The starting design is a 75-residue helical minibinder that lies against its target, a DUF6221 family protein from Micromonospora, mainly through helices 3 and 4. Every structure and binding outcome described here comes from a predictive model, with nothing measured.

Target sequence: MGELGTWLRAQLDAVETETRNLLAEAQRVSLTLKEPRLLGREIPGWHSWRDVEQVCVDRLAELAVMRRVVDEHDPTDPCDAHDASLRTVPCDTVLLVALAFARRPGYQERWRLP

Starting design: MTEEDIRKMSPEEIIARLKAIKEKAIREGNDLLAKVIDFLIKQLAPYMESQGDDDEDREILRALLRMIRVVLNQQ

Computed backbone of the complex, before any changes:
């Protein structure tokens, strides 16, 4: 597993953990208030705690897709005694997923596709 | 940060900290967190300007402060 794959998986883990924490609390608030639209205040596209829940659920699904793509194109299998050449190539697909995280600390510009 | 720490903070201090985290979220491309923070700030503003109803307003404020704590503790 290369440096990009290690870094990218760390980003996926961090965002997933953050999103799960937000979701858990939004779900708790929705149960506690019983009337999620009591707040009634408008943010463009967001009207209630249920909207917060939904965007968190959607983000977790997106992260799961990204993780599956990374796993298929940069396998974590540590076996390297007989086919190491395939493990050193930065796949364009993985580089494209990494663009979604290009503003995060530790992103290296050499990973950016032209 | 504990619940006690948050209870001692003024609404202005809470908003300042949320804005700082929002700026970092924007710099890092974390659009979901930035939007959650915008939601929290807008929901908090009425309780900064009003004493509100006692029971229902207290429940809403408590819920807001709990989510705010989650956001602050993820630093």
């Amino acid at each position: 597993m290369g440096e990009l794959g290690t870094w990218l998986r760390a980003q996926l883990d961090a965002v997933e953990t953050e999103t799960r924490n937000l979701l858990a609390e939004a779900q708790r608030v929705s149960l506690t208030l019983k009337e999620p639209r009591l707040l009634g205040r408008e943010i463009p596209g967001w009207h209630s705690w249920r909207d917060v829940e939904q965007v968190c659920v959607d983000r977790l699904a997106e992260l799961a897709v990204m993780r599956r793509v990374v796993d298929e194109h940069d396998p974590t299998d540590p076996c390297d005694a007989h086919d190491a050449s395939l493990r050193t190539v930065p796949c364009d697909t993985v580089l494209l997923v990494a663009l979604a995280f290009a503003r995060r600390p530790g992103y290296q510009e050499r990973w950016r596709l032209p | 940060m504990t619940e006690e720490d948050i209870r001692k903070m003024s609404p202005e201090e809470i908003i300042a900290r949320l804005k700082a985290i929002k700026e970092k979220a924007i710099r890092e491309g974390n659009d979901l967190l930035a939007k959650v923070i915008d939601f929290l700030i807008k929901q908090l503003a009425p309780y900064m300007e009003s004493q509100g109803d006692d029971d229902e307003d207290r429940e809403i404020l408590r819920a807001l402060l709990r989510m705010i704590r989650v956001v602050l503790n993820q630093q």

On the binder's helix 3, L32 rests on target V55, C56 and R59, while F39 sits among target I43, W46, S48, W49 and V52. On helix 4, L64 and M67 meet target W49, M67 also covers target L22, E25 and A26, and R66 forms a salt bridge with target E25. Each candidate is made from, and compared with, the best design so far, called the incumbent. Residues belong to the binder unless marked as the target's.

The first candidate carries I26M, E59N and A63V, and predicted binding is greatly reduced. Originally, the backbone of I26 hydrogen-bonds to target R103, E59 grazes target T32 and L33, and A63 lies against target V29. The mutant has no reliable pose, so its contacts cannot be read. A branched valine may crowd the space that alanine fills, but any of the three mutations could be responsible.

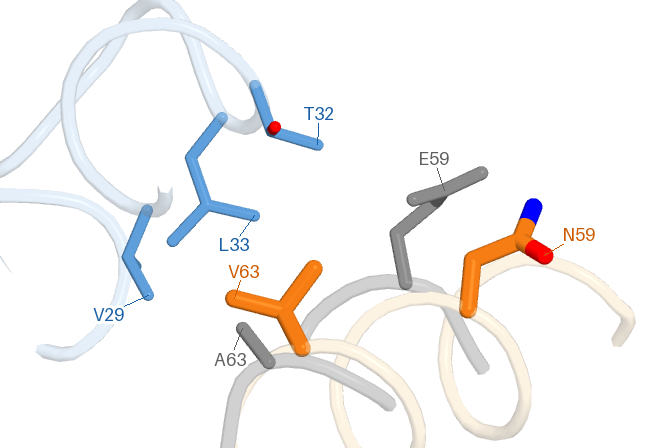
A63V and E59N, overlaid on the earlier pose near target V29, T32 and L33, with old side chains gray, new ones orange and target residues blue. Each close-up shows one of several predicted models, with close polar atoms joined by dashes; the text follows the consensus of the predictions, so the two can differ.

With P46A, S50K and L64I, the predicted effect is positive. P46 only brushes target R41, whereas A46 packs against target L39. I64 keeps leucine's contact with target W49, and position 50 stays clear of the target. F39 and Q43 also pick up target L38. Removing a proline may let helix 3 settle against this loop, though no mutation is tested alone. All three are carried into the new incumbent.

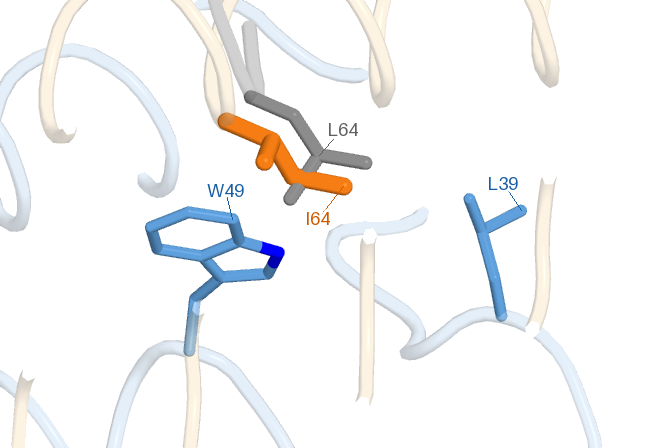
L64I beside target L39 and W49.

Next come G29I, L32Q and F39Y, which sharply reduce predicted binding. I29 only skims the target, Q32 keeps target V55 and R59 but loses target T19, and Y39 has the same partners as phenylalanine. Such modest changes hardly explain the loss. One possibility is the cost of placing polar groups, an amide and a hydroxyl, against largely nonpolar surfaces.

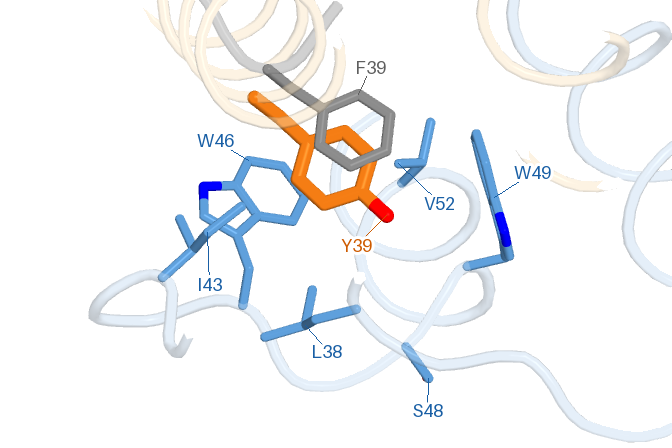
F39Y among target L38, W46, W49 and V52.

For R27L, A46R and R66Y, the predicted effect is strongly negative. Position 27 still only grazes target R103, but R46 gives up alanine's packing on target L39. Y66 reaches further than arginine, hydrogen-bonding to target E25 and R28 and touching target V29. The pose shifts, however, and F39 loses target L38. New contacts at one position need not improve the interface as a whole.

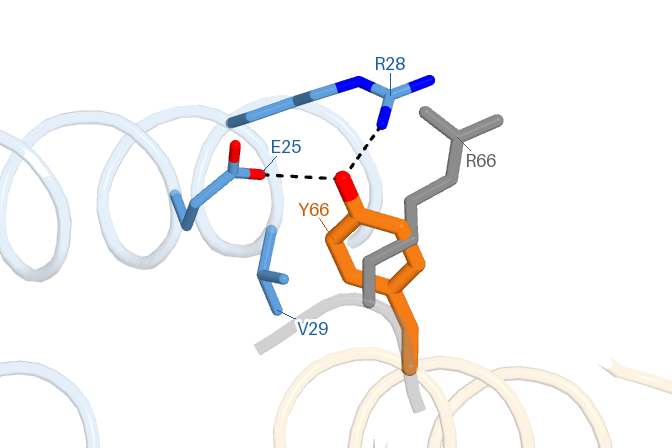
R66Y with target E25, R28 and V29.

Combining F39M, M67K and V70L leaves predicted binding far lower, with no dependable pose. In the incumbent, F39 and M67 share target W49 and V52, and V70 rests on target N21. Removing an aromatic ring and putting a charge into the same hydrophobic patch plausibly disrupts the center of the interface, although the individual effects cannot be separated.

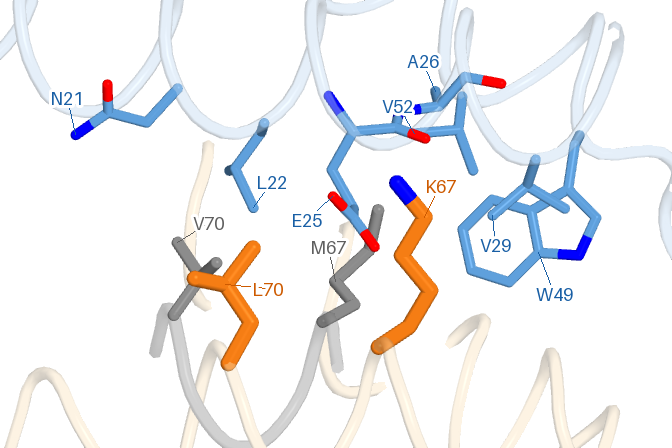
M67K and V70L near target N21, L22, E25, A26 and W49.

G29W with R66M leaves predicted binding essentially unchanged. Tryptophan packs against target R103, which glycine hardly reaches, while M66 loses most of arginine's contact with target E25. Either both changes matter little, or a gain offsets a loss. The incumbent stays.

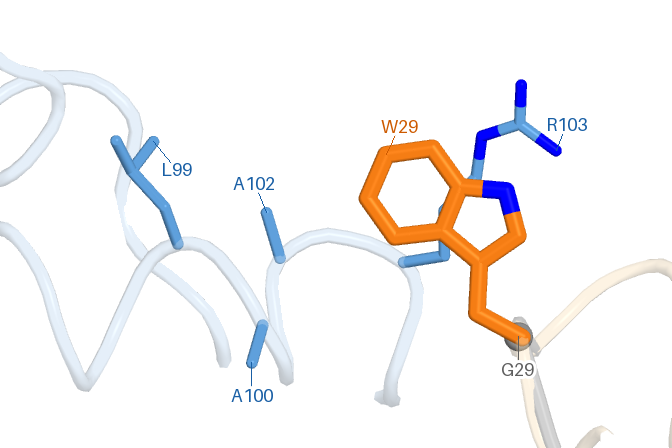
G29W near target L99, A100, A102 and R103.

The pair L32Y and D54E is also neutral in the prediction. Y32 trades target V55 for target V15 and E18, and hydrogen-bonds to target E18 and T19. E54 forms a salt bridge with target R37, which the shorter aspartate only approaches. Meanwhile V36 and M67 lose target L22, so the polar gains may be paid for in hydrophobic packing.

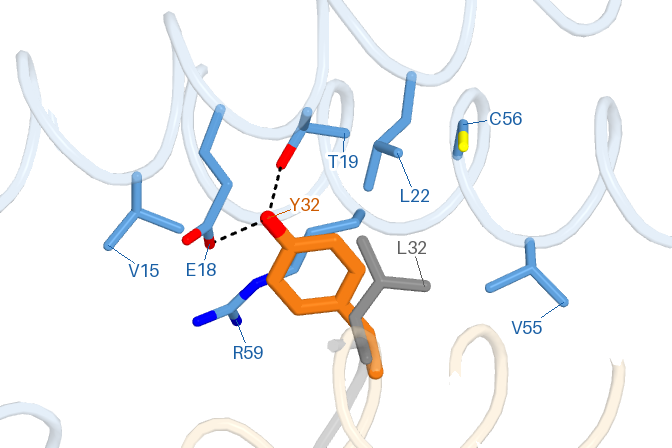
L32Y among target V15, E18, T19, V55 and R59.

After I26M, R27N and L32K, predicted binding is about the same. M26 drifts clear of the target, and N27 remains marginal. K32 loses target T19 but lies along target V55, D58 and R59 and forms a salt bridge with target E62. Lysine's hydrocarbon stem can stand in for some of leucine's packing while its tip finds an acid. Tolerance of I26M here points suspicion in the first candidate toward E59N or A63V.

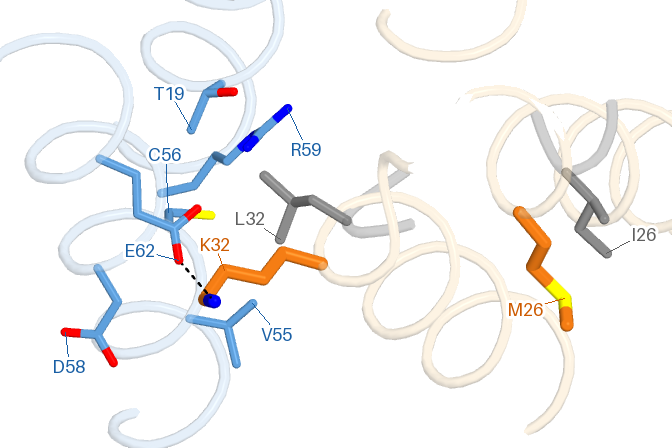
L32K and I26M, with target T19, V55, D58, R59 and E62.

K35Y, A46H and E56Y together have no appreciable predicted effect. Where K35 grazes target W46, Y35 hydrogen-bonds to target H47 and packs on target V52 and V55. H46 moves from target L39 to target I43, and Y56 exchanges an unfavorable approach to target E35 for contact with target R41. Against these gains, Q43 loses target L38 and its hydrogen bond to the backbone of target L39, perhaps canceling any benefit.

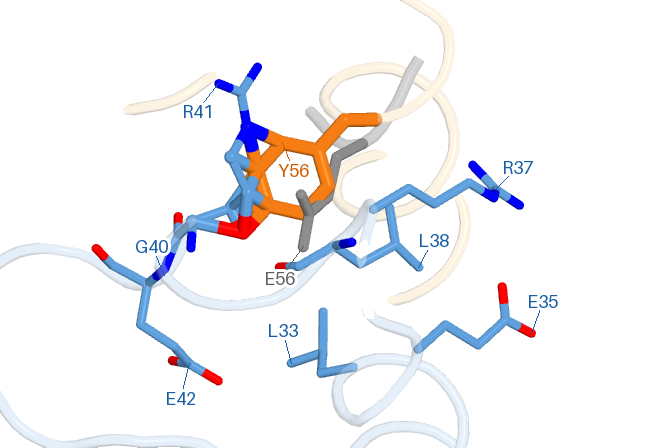
E56Y beside target E35, R37 and R41.

With G29A and E59P, predicted binding holds level. Alanine adds packing on target R103, and P59, like glutamate, only brushes target L33. Proline often disturbs a helix, so its acceptance suggests that position 59 is undemanding in this model.

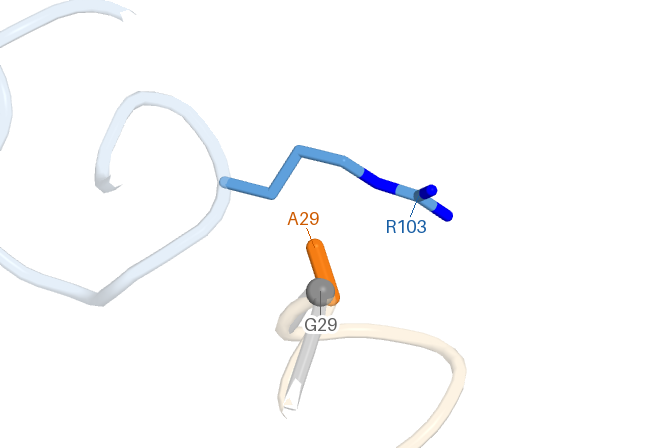
G29A next to target R103.

The candidate bearing L32Q and Q43R shows reduced predicted binding. Q32 again loses target T19. Q43 packs on target L38 and L39 and hydrogen-bonds to the latter's backbone, whereas R43 merely skims target I43 and S48. Y47 and I60 also let go of target L39, so the binder's hold on this loop appears to loosen.

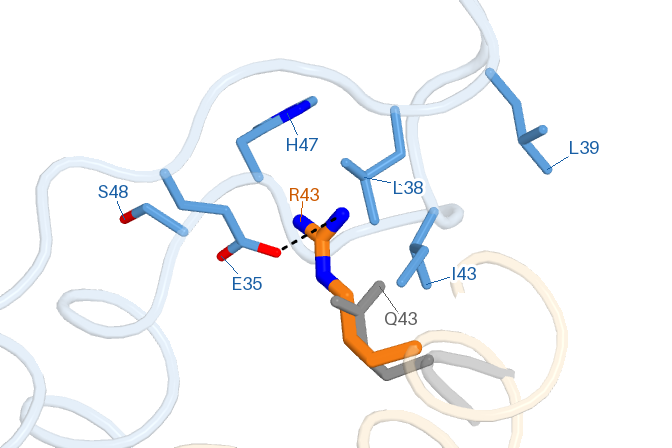
Q43R near target E35, L38, L39, I43 and S48.

Pairing Q43R with Y47N instead leaves predicted binding unchanged. R43 now forms a salt bridge with target E35, which may compensate for its lost contacts and for N47 leaving target L39. Arginine at 43 is therefore not always costly, and L32Q becomes a suspect in the preceding loss. Unlike tyrosine or lysine at 32, glutamine finds no new polar partner, which could explain why both candidates containing it fare poorly.

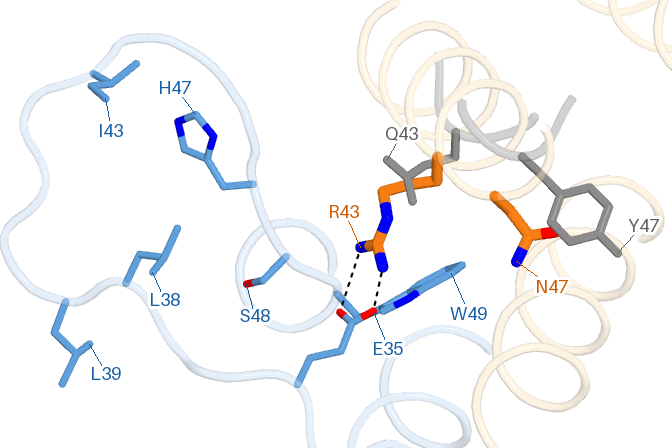
Q43R and Y47N with target E35, L38, L39 and W49.

R27L, L33R and V36A produce a large negative predicted effect. L27 remains marginal, R33 loses leucine's light touch on target L22, and A36 still meets that residue with a smaller side chain. A63 also loses target W49, and M67 loses target V52. Adding charge and removing bulk here may disturb the binder's own helix packing, but the contacts do not settle it. R27L has now appeared in two large losses and cannot be cleared.

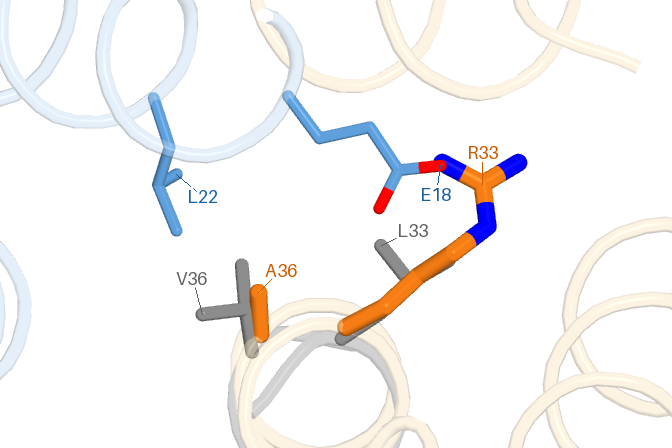
V36A and L33R near target E18 and L22.

Predicted binding is unaffected by E28I and V71I. Position 28 switches from target P105 to target R104, and the larger I71 packs on target L22, which valine only grazes. Extra hydrophobic bulk at these margins seems to be accommodated without reward.

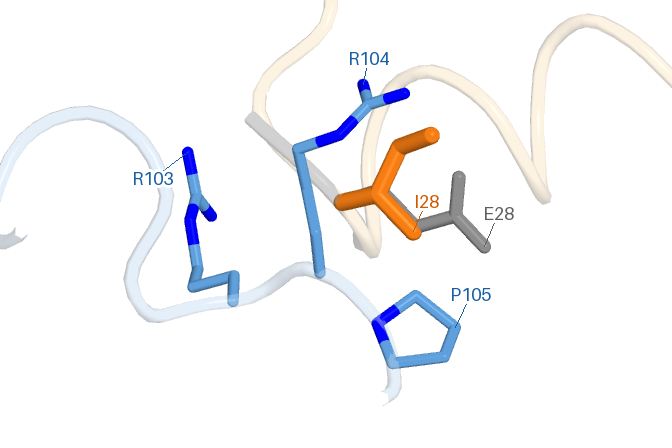
E28I beside target R103, R104 and P105.

Under Q43D and A63V, predicted binding drops steeply. D43 keeps target L39 and hydrogen-bonds to target W49, but loses target L38 and the bond to the loop backbone. V63 keeps target V29 while trading target W49 for target T32. The pose shifts, and the salt bridge between D57 and target R37 breaks. This second large loss with A63V suggests that the position needs a small side chain, although aspartate may contribute.

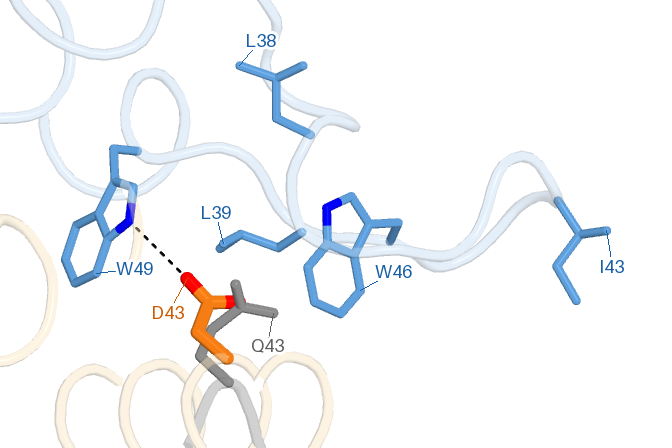
Q43D among target L38, L39, I43, W46 and W49.

G29A and E56K bring no real change in predicted binding. A29 again packs on target R103. Lysine at 56 removes the like-charge approach to target E35, but only skims that residue and target R37. With both charges nearby on the target, reversing the binder's charge may offer little net advantage.

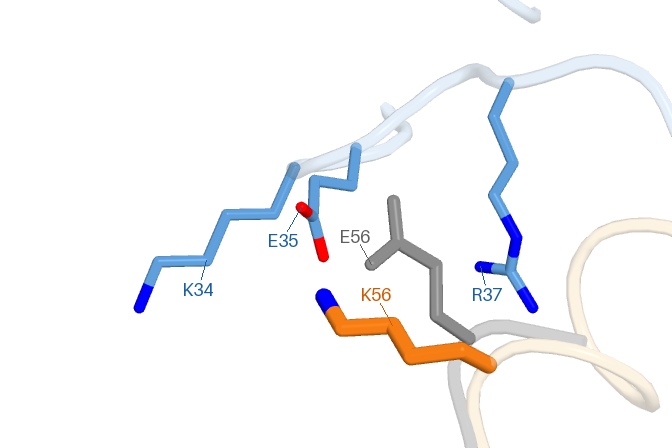
E56K near target K34, E35 and R37.

With I68A and Q74D, predicted binding is improved. Neither residue at 68 has a lasting target contact. D74 still packs on target E18, but loses glutamine's hydrogen bond to target N21 and brings like charges together, so local chemistry does not explain the gain. Elsewhere, L40 and I60 gain target W49 and V70 gains target L22, hinting that the helices seat a little differently. Both mutations enter the new incumbent, with the credit unassigned.

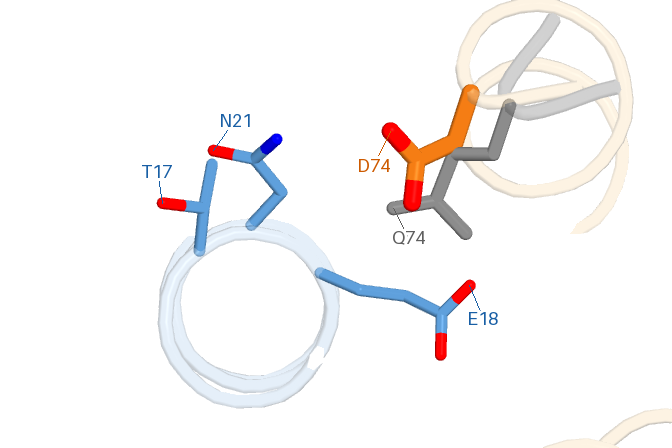
Q74D beside target T17, E18 and N21.

Introducing I64Y and R66L has a strongly negative predicted effect. Y64 leaves target W49 for target I43 and a hydrogen bond to the backbone of target P44. L66 lands on target T32, giving up the salt bridge with target E25. The binder adopts a different pose altogether. Since R66M was tolerated earlier, the likelier cause is a tyrosine too bulky for the place beside target W49, though this remains an inference.

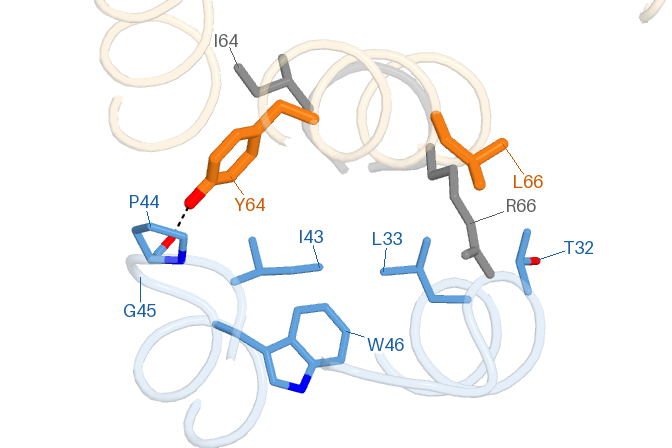
R66L and I64Y, with the old binder overlaid on the new pose, near target T32, I43 and P44.

The best design overall carries P46A, S50K, L64I, I68A and Q74D. Its predicted binding is greatly improved over the start, and its interface is modeled with confidence.

Final design: MTEEDIRKMSPEEIIARLKAIKEKAIREGNDLLAKVIDFLIKQLAAYMEKQGDDDEDREILRAILRMARVVLNDQ

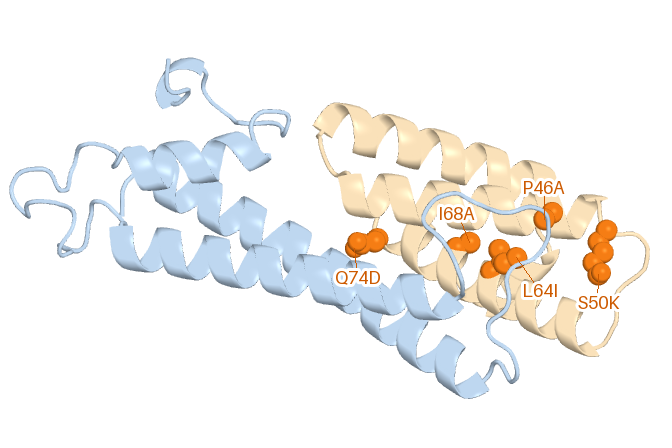
The whole final complex, with the target pale blue, the binder pale orange and side chains that differ from the start as orange spheres.

The predictions favor a binder that surrounds target W49 and the neighboring hydrophobic surface with well-fitted nonpolar side chains. That means phenylalanine at 39, methionine at 67, a small alanine at 63 and an aliphatic residue such as isoleucine at 64, supported by L40 and I60. At the target's L38 and L39 loop, they favor alanine at 46 and a glutamine at 43 that can both pack and hydrogen-bond to the backbone. Position 32 suits leucine, or a tyrosine or lysine that finds a polar partner. Salt bridges from R66 to target E25 and from E56 and D57 to target R37 line the rim, though 56 and 66 each accept some replacements. Extra contacts from 28, 29, 54 and 71 bring no predicted gain.

Because the mutations come in groups, the warnings are provisional. The predictions argue against more bulk at 63 or 64, charge at 33 or 67, a smaller residue at 36, glutamine at 32 and replacement of F39. Above all, they disfavor new contacts that come at the price of moving the helices from their seat around target W49.